# Substitutions in a minibinder against a DUF5666 domain

The target is a DUF5666 domain-containing protein from Alphaproteobacteria.

Target sequence: MKYIAIIVLSLIWSVPSFAQHSHGSQKGPNGGQMEDVAGVEAELVTSGSTIMINVFDESKKPVSTKGFTGAALIAMGAGRETVTLAPSGENALKGEAKAPIAAGATITLTIKTADGKSGQAKFKK

Starting binder sequence: SDEEIDRLFARAQQLIWETGSPRARPYQRFLADPERYGGSLSAAGLRRALESMIRNLERERAALRARRARAAQ

Structure prediction before any mutation:
């Protein structure tokens, strides 16, 4: 037994903690599920067969998707379809599935940013 | 499992982008419509097809990296 206690200085400041209200997923500015991926925040919004990924930074500011590439794997039961996503508008990636995306589908997003960072995120519709 | 197959899809997609080869077009088409291009594959058959695709893509990536390493010398 050599050393006693070490005083933890940096943790004293954390007395007030903000409550975690959306513990399974965060909601984005358009009401969609939001996930961190490849250094950005991606919001999934679906309408019928349309998949939209809105991209934001940590401060919820839109991030340009120019030069991004993306793909959404839609899994419904045993069926699977990968939809290529292309830049759309200023901060979005968009693609069209063959059929309307059903409730309960799992969507796995793979993206690569303009500067080459890549990652995956999983959404549940 | 379904999660394992989903990971293999995402992995294959990433490797297709990393290799950038026109030879990967059939793989991209398979990922887009596995029922059309894979027929009536069972879950095990789908997993095997994806694993084979990934092995091929990893070999291509390794060859590309080796070529780049030699060119940097």
């Amino acid at each position: 037994m050599k050393y006693i206690a070490i005083i933890v200085l940096s943790l004293i400041w954390s007395v007030p903690s903000f409550a975690q209200h959306s513990h399974g997923s965060q909601k984005g500015p358009n009401g969609g599920q939001m996930e961190d991926v490849a250094g950005v925040e991606a919001e999934l919004v679906t309408s019928g067969s349309t998949i939209m990924i809105n991209v934001f930074d940590e401060s919820k500011k839109p991030v340009s998707t120019k030069g991004f590439t993306g793909a959404a794997l839609i899994a419904m039961g045993a069926g699977r379809e990968t939809v290529t996503l292309a830049p759309s508008g200023e901060n979005a990636l968009k693609g069209e599935a063959k059929a309307p995306i059903a409730a309960g589908a799992t969507i796995t997003l793979t993206i690569k940013t303009a500067d080459g960072k890549s990652g995956q995120a999983k959404f549940k519709k | 499992s379904d999660e394992e197959i989903d990971r293999l899809f995402a992995r294959a997609q990433q490797l297709i982008w990393e290799t950038g080869s026109p030879r990967a077009r059939p793989y991209q088409r398979f990922l887009a419509d596995p029922e059309r291009y894979g027929g009536s594959l069972s879950a095990a058959g789908l997993r095997r097809a994806l694993e084979s695709m990934i092995r091929n893509l990893e070999r291509e990536r390794a060859a590309l990296r080796a070529r780049r390493a030699r060119a940097a010398q």

Every structure and binding effect described here is computed, not measured.

## Trial 1: W17D

Q: Say whether W17D, in the binder's first helix, raises predicted binding.

A: It doesn't; it lowers it sharply. W17 lies against target T69, G70, A71, T110, I111 and K112, whereas the aspartate variant cannot be placed reliably on the target. A short, charged side chain is probably a poor cover for this patch, since burying a charge is costly. The starting design remains the incumbent, the best so far and the basis for the next trial.

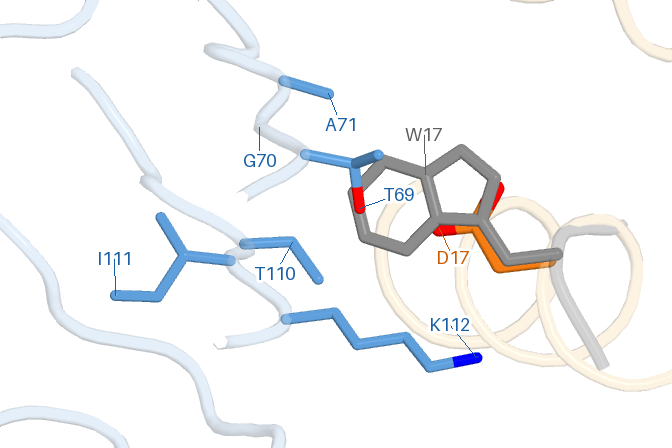
W17D overlaid on the earlier pose near target T69, G70, A71, T110, I111 and K112, with the old side chain gray, the new one orange and target residues blue. These views use one predicted model apiece and draw its polar contacts as dashes; the discussion ignores those that don't recur across predictions.

## Trial 2: I5D+F9D+W17V

Q: Will the target be bound less tightly after I5D+F9D+W17V?

A: Yes, far less tightly, by prediction, so the incumbent stays. Along the first helix, I5 rests on target R80, F9 on target L73 and R80, and W17 on the patch around target G70. The variant has no dependable binding mode. Putting charges in place of hydrophobic packing is a plausible cause, though no substitution is tested alone here.

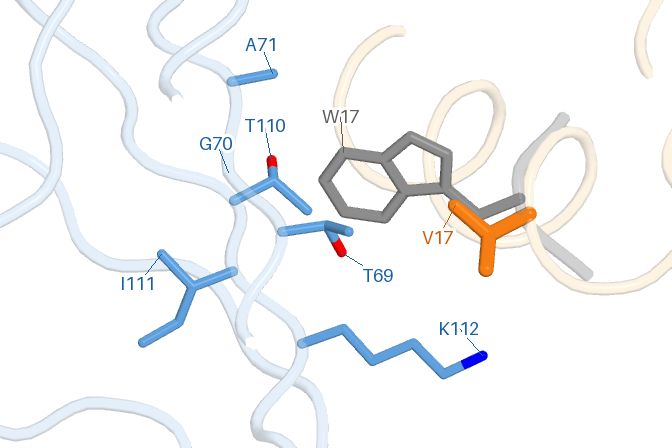
W17V overlaid on the earlier pose near target G70, A71, T110 and K112.

## Trial 3: D2Q+F9L+A10T

Q: Would D2Q+F9L+A10T strengthen the binder's grip?

A: No, the modelled grip weakens greatly, and the set is dropped. In the incumbent's first helix, D2 forms a salt bridge and a backbone hydrogen bond with target R80, F9 meets target L73 and R80, and A10 touches target Q120. The variant's placement is uncertain. Losing the charge at position 2 or the flat ring at 9 could each contribute.

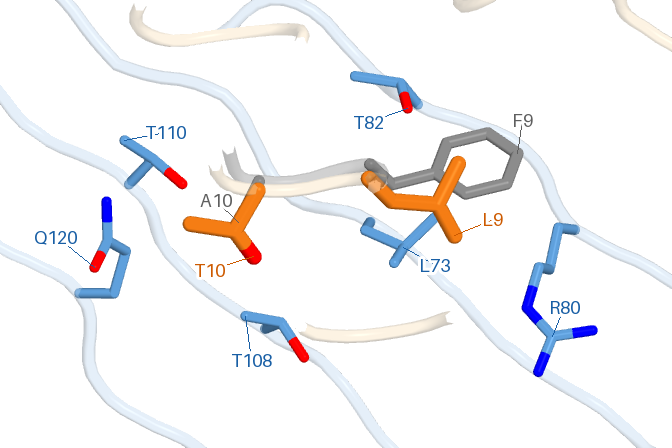
A10T and F9L overlaid on the earlier pose near target L73, R80, T108 and Q120.

## Trial 4: I5Q+W17S+E35S

Q: Is I5Q+W17S+E35S expected to enhance or reduce affinity?

A: It is expected to reduce it severely, and the incumbent stands. Polar side chains replace I5, on target R80, and W17, over target G70 and its neighbours, and no convincing complex emerges. Binder loop residue E35 only grazes target G79, so the helix substitutions seem the likelier causes.

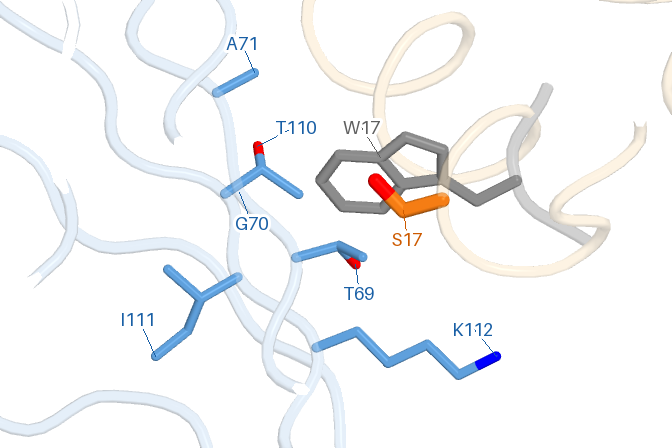
W17S beside target G70, A71, T110 and K112.

## Trial 5: L46I

Q: True or false: L46I would boost affinity.

A: False; predicted affinity stays about level. Position 46 is in the binder's third helix, where neither leucine nor its isomer makes lasting contact with the target. L46 is retained.

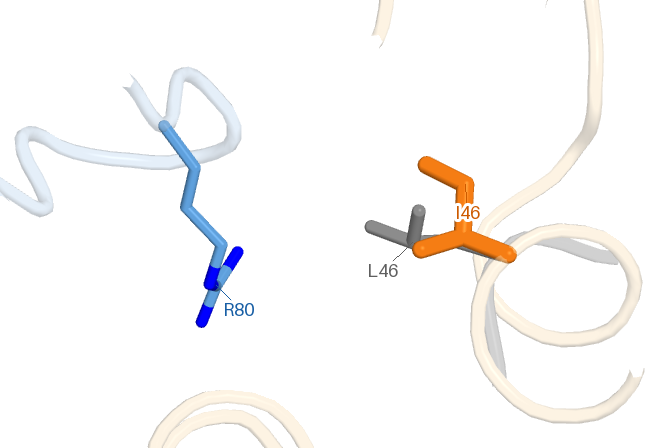
L46I, shown with target R80.

## Trial 6: A32Y

Q: Could you say whether A32Y is favourable for binding?

A: It is predicted to be unfavourable, so alanine stays. A32, in the binder's second helix, brushes target E81, T82 and K98. With tyrosine, the binder's position becomes uncertain. The bulky, rigid ring may be hard to fit at this edge of the interface.

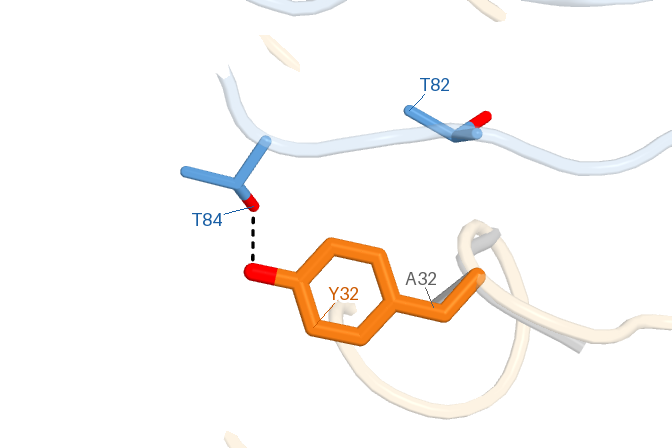
A32Y beside target T82 and T84.

## Trial 7: L31I+A32E+E35K

Q: Say whether L31I+A32E+E35K raises binding.

A: It doesn't; computed binding is roughly flat. In the second helix, I31 keeps leucine's backbone hydrogen bonds to target T82 and adds packing there. E32 goes beyond alanine's light touch, leaning on target T82 and hydrogen bonding to target T84. In the loop, K35 gives up a faint contact with target G79. The added contacts bring no evident gain, and the incumbent is unchanged.

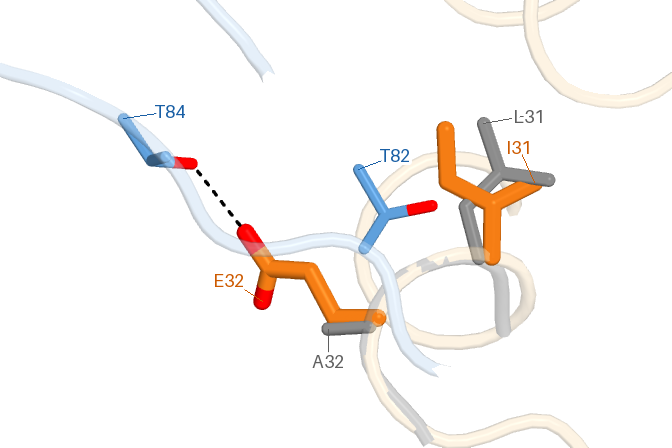
L31I and A32E beside target T82 and T84.

## Trial 8: A10T+W17S+A32Y

Q: Will the target be held less tightly after A10T+W17S+A32Y?

A: Yes, much less tightly in the prediction, and the set is discarded. The substitutions alter the residues facing target Q120, G70 and T82, respectively, leaving no trustworthy arrangement. A32Y is already unfavourable alone, and a small polar serine at 17 probably adds to the loss by uncovering tryptophan's patch.

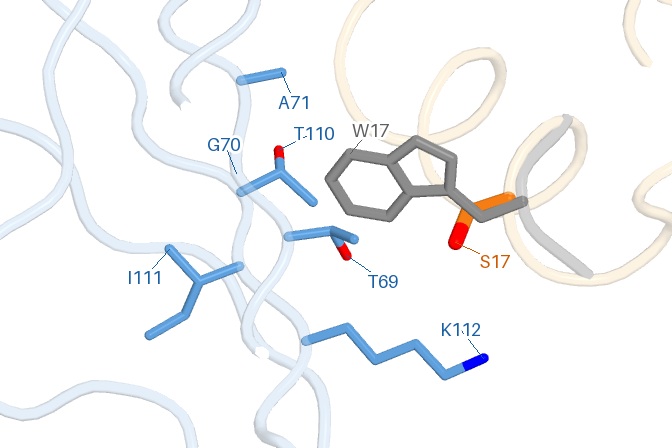
W17S overlaid on the earlier pose near target G70, A71, T110 and K112.

## Trial 9: D2E+I5L+A32G

Q: Would D2E+I5L+A32G tighten the binder's hold?

A: No, the predicted hold weakens, and the incumbent remains. Binder D2 and I5 both engage target R80, while A32 sits lightly near target T82; the variant has no well-defined placement. Glutamate keeps the charge and leucine the hydrophobicity, so shape may matter around R80. Alternatively, glycine may loosen the second helix.

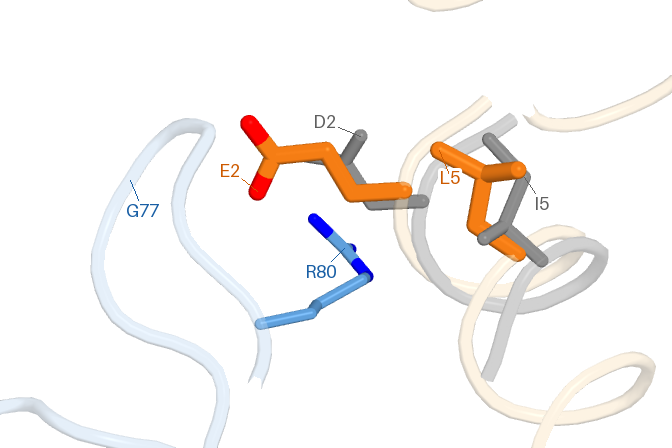
D2E and I5L beside target G77 and R80.

## Trial 10: A10I+W17I+A49V

Q: Should we expect A10I+W17I+A49V to enhance or reduce affinity?

A: It is expected to enhance it greatly, and this design becomes the incumbent. Where A10 touches only target Q120, I10 reaches target L73 and T108 and makes a backbone hydrogen bond to Q120. I17 covers less than tryptophan but still sits on target G70, T110 and K112. Position 49, in the third helix, has no persistent target contact before or after.

Elsewhere, binder D2 gains packing on target G77, and binder Q13 on target T82. Binder D6 leaves target L73, and binder Q14 loses its hydrogen bonds to target S118 and Q120. The isoleucines may seat the helix better against nonpolar parts of the target's strands, but the credit belongs to the set as a whole.

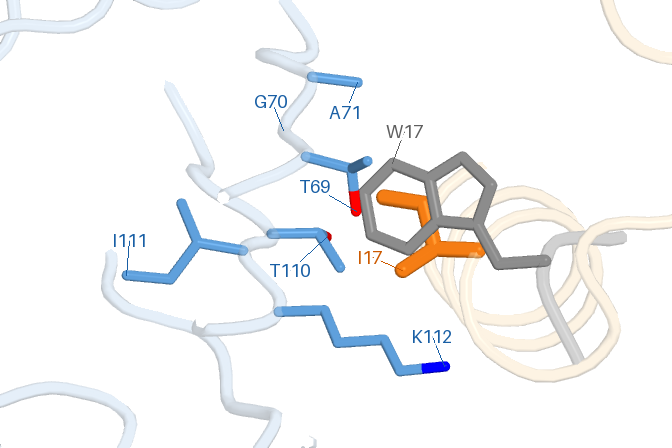
W17I beside target G70, A71, T110 and K112.

## Trial 11: F9H

Q: True or false: F9H would boost affinity.

A: False; predicted affinity falls steeply, and F9 stays. Histidine still lies against target L73 and R80 and even adds a hydrogen bond to target T82, while binder L31 loses a backbone hydrogen bond to that threonine. The site seems to prefer a larger, nonpolar ring, and the new bond may not repay the cost of taking histidine out of water.

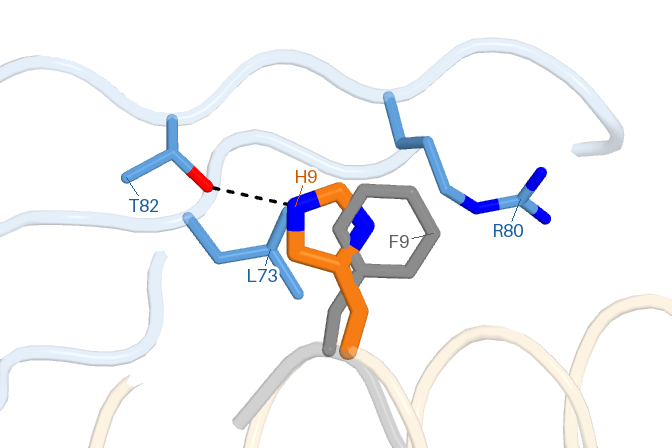
F9H beside target L73, R80 and T82.

## Trial 12: Q28R

Q: Would you call Q28R a favourable change for binding?

A: It is predicted to be about neutral and is not carried forward. In the second helix, Q28 skims target T82 and T84, and arginine skims only T84. Such marginal contact probably gives the added charge little to act on.

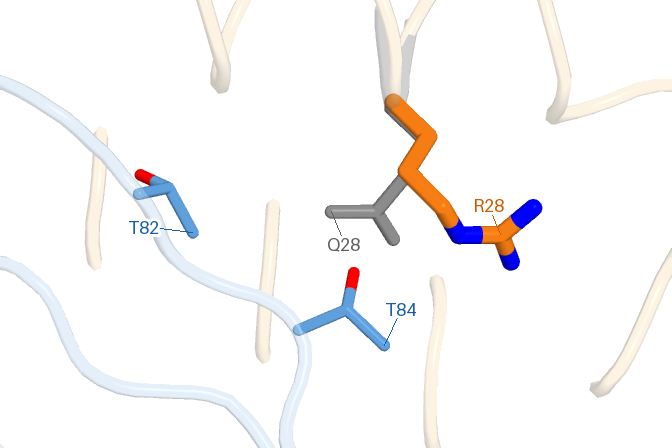
Q28R beside target T82 and T84.

## Trial 13: F9H+I10Y+L31Q

Q: Say whether F9H+I10Y+L31Q raises binding.

A: It doesn't; modelled binding drops a long way, and the incumbent holds. Binder F9 and I10 share target L73, and binder L31 bonds through its backbone to target T82. The variant yields no reliable complex. F9H is very damaging alone, so this result says little about the tyrosine or the glutamine.

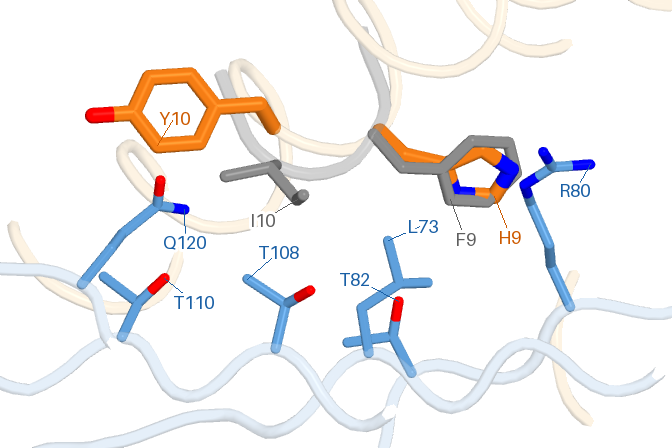
I10Y and F9H beside target L73, R80, T82, T108 and Q120.

## Trial 14: D6Q+I10H+Q13F

Q: Will the target be bound less tightly after D6Q+I10H+Q13F?

A: Yes, predicted binding is far weaker, and none of these is kept. In the first helix, D6 pairs with target R80, I10 meets target L73 and T108, and Q13 rests on target A71 and T82. The variant's binding mode is unresolved. The lost charge, a more polar position 10 and a bulkier position 13 are all possible causes.

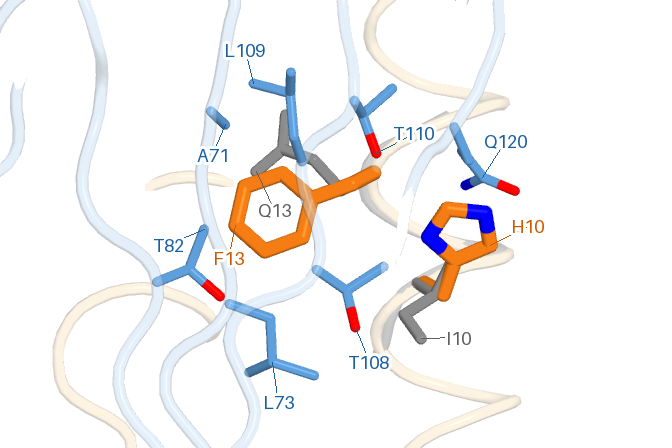
I10H and Q13F overlaid on the earlier pose near target A71, L73, T82, T108 and Q120.

## Trial 15: D6W

Q: Would D6W strengthen the binder's grip?

A: No, the computed grip is much weaker, so D6 stays. Aspartate forms a salt bridge with target R80 that tryptophan cannot make, and the variant finds no secure placement. The charge pair probably matters, although the large ring may also crowd the interface.

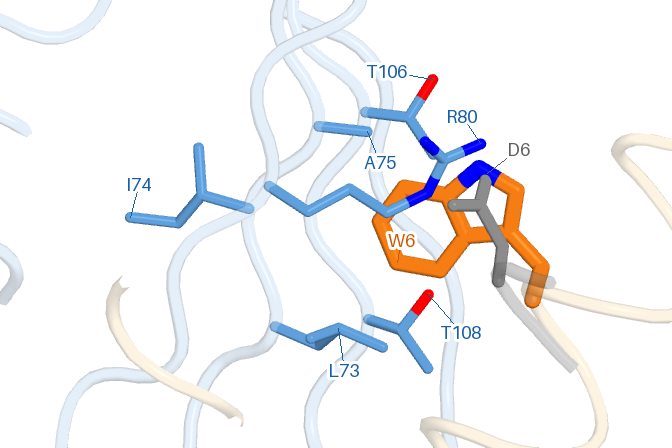
D6W beside target L73, A75, R80 and T108.

## Trial 16: L31T

Q: Is L31T expected to enhance or reduce affinity?

A: It is expected to reduce it, and leucine is retained. T31 preserves the backbone-to-backbone hydrogen bond with target T82 but loses the other backbone bond to that residue, while binder Q14 gains packing on target Q120. Threonine is smaller, more polar and less suited to a helix, so it may position this stretch of backbone less well.

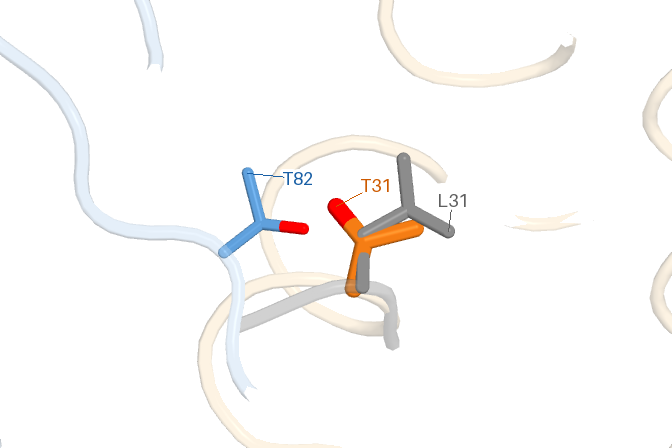
L31T beside target T82.

## Trial 17: G20P

Q: True or false: G20P would boost affinity.

A: True, predicted affinity rises, and the variant becomes the incumbent. G20, in the loop after the first helix, has no lasting target contact, and proline only grazes target K112. Meanwhile, binder E18 gains a hydrogen bond to target S118, and binder I10 loses its backbone hydrogen bond to target Q120. Proline restricts the backbone far more than glycine, so it may act indirectly by steadying the end of the helix.

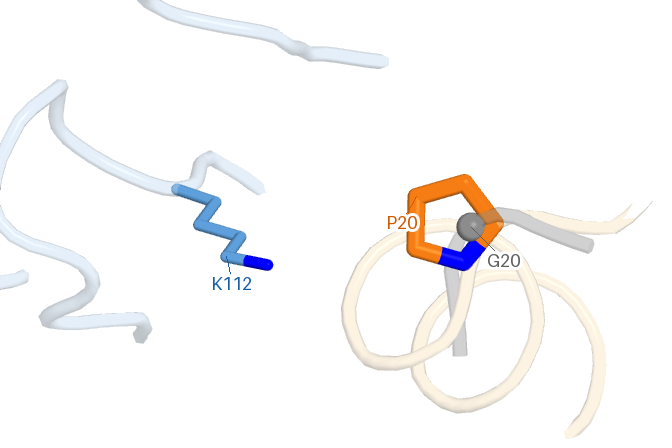
G20P beside target K112.

## What this target wants from a binder

The best design overall carries A10I+W17I+G20P+A49V. It is predicted to bind far better than the starting design, and its interface is modelled with confidence.

Final binder sequence: SDEEIDRLFIRAQQLIIETPSPRARPYQRFLADPERYGGSLSAAGLRRVLESMIRNLERERAALRARRARAAQ

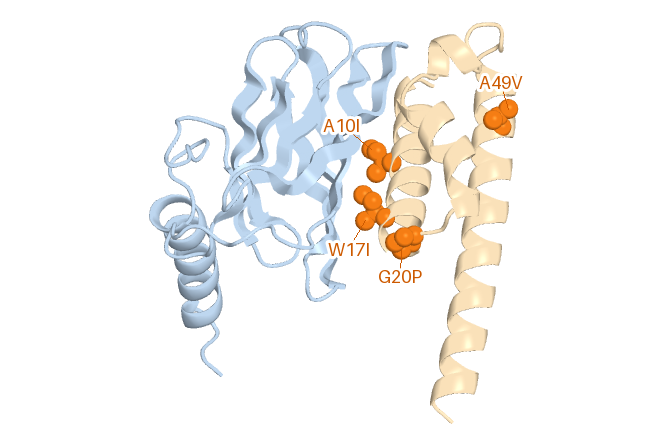
The final complex, with the target pale blue, the binder pale orange and side chains that differ from the start as orange spheres.

The predictions favour a helix that lays hydrophobic side chains across the target's strands. Binder F9 supplies a nonpolar ring for target L73 and R80. Medium-sized aliphatic side chains suit positions 10 and 17, with I10 on target L73, T108 and Q120, and I17 on target G70, T110 and K112, although their benefit is seen only together and alongside V49. Between them, binder Q13 rests on target A71 and T82.

Target R80 appears to want both charge and packing, from acidic binder residues at 2 and 6 and from nonpolar I5, F9 and P34. Binder D33 adds a salt bridge to target K98. Binder position 31 offers its backbone to target T82 and seems best served by leucine or a similar hydrophobic residue. Proline is favoured at 20, accompanied by a hydrogen bond from binder E18 to target S118.

The predictions argue against histidine at 9, aspartate at 17, tryptophan at 6, threonine at 31 and tyrosine at 32, each unfavourable alone. Combinations that make the first helix's hydrophobic face more polar also fare badly. An extra hydrogen bond is not reason enough to keep a substitution, since new ones accompany weaker, unchanged and stronger predicted binding alike.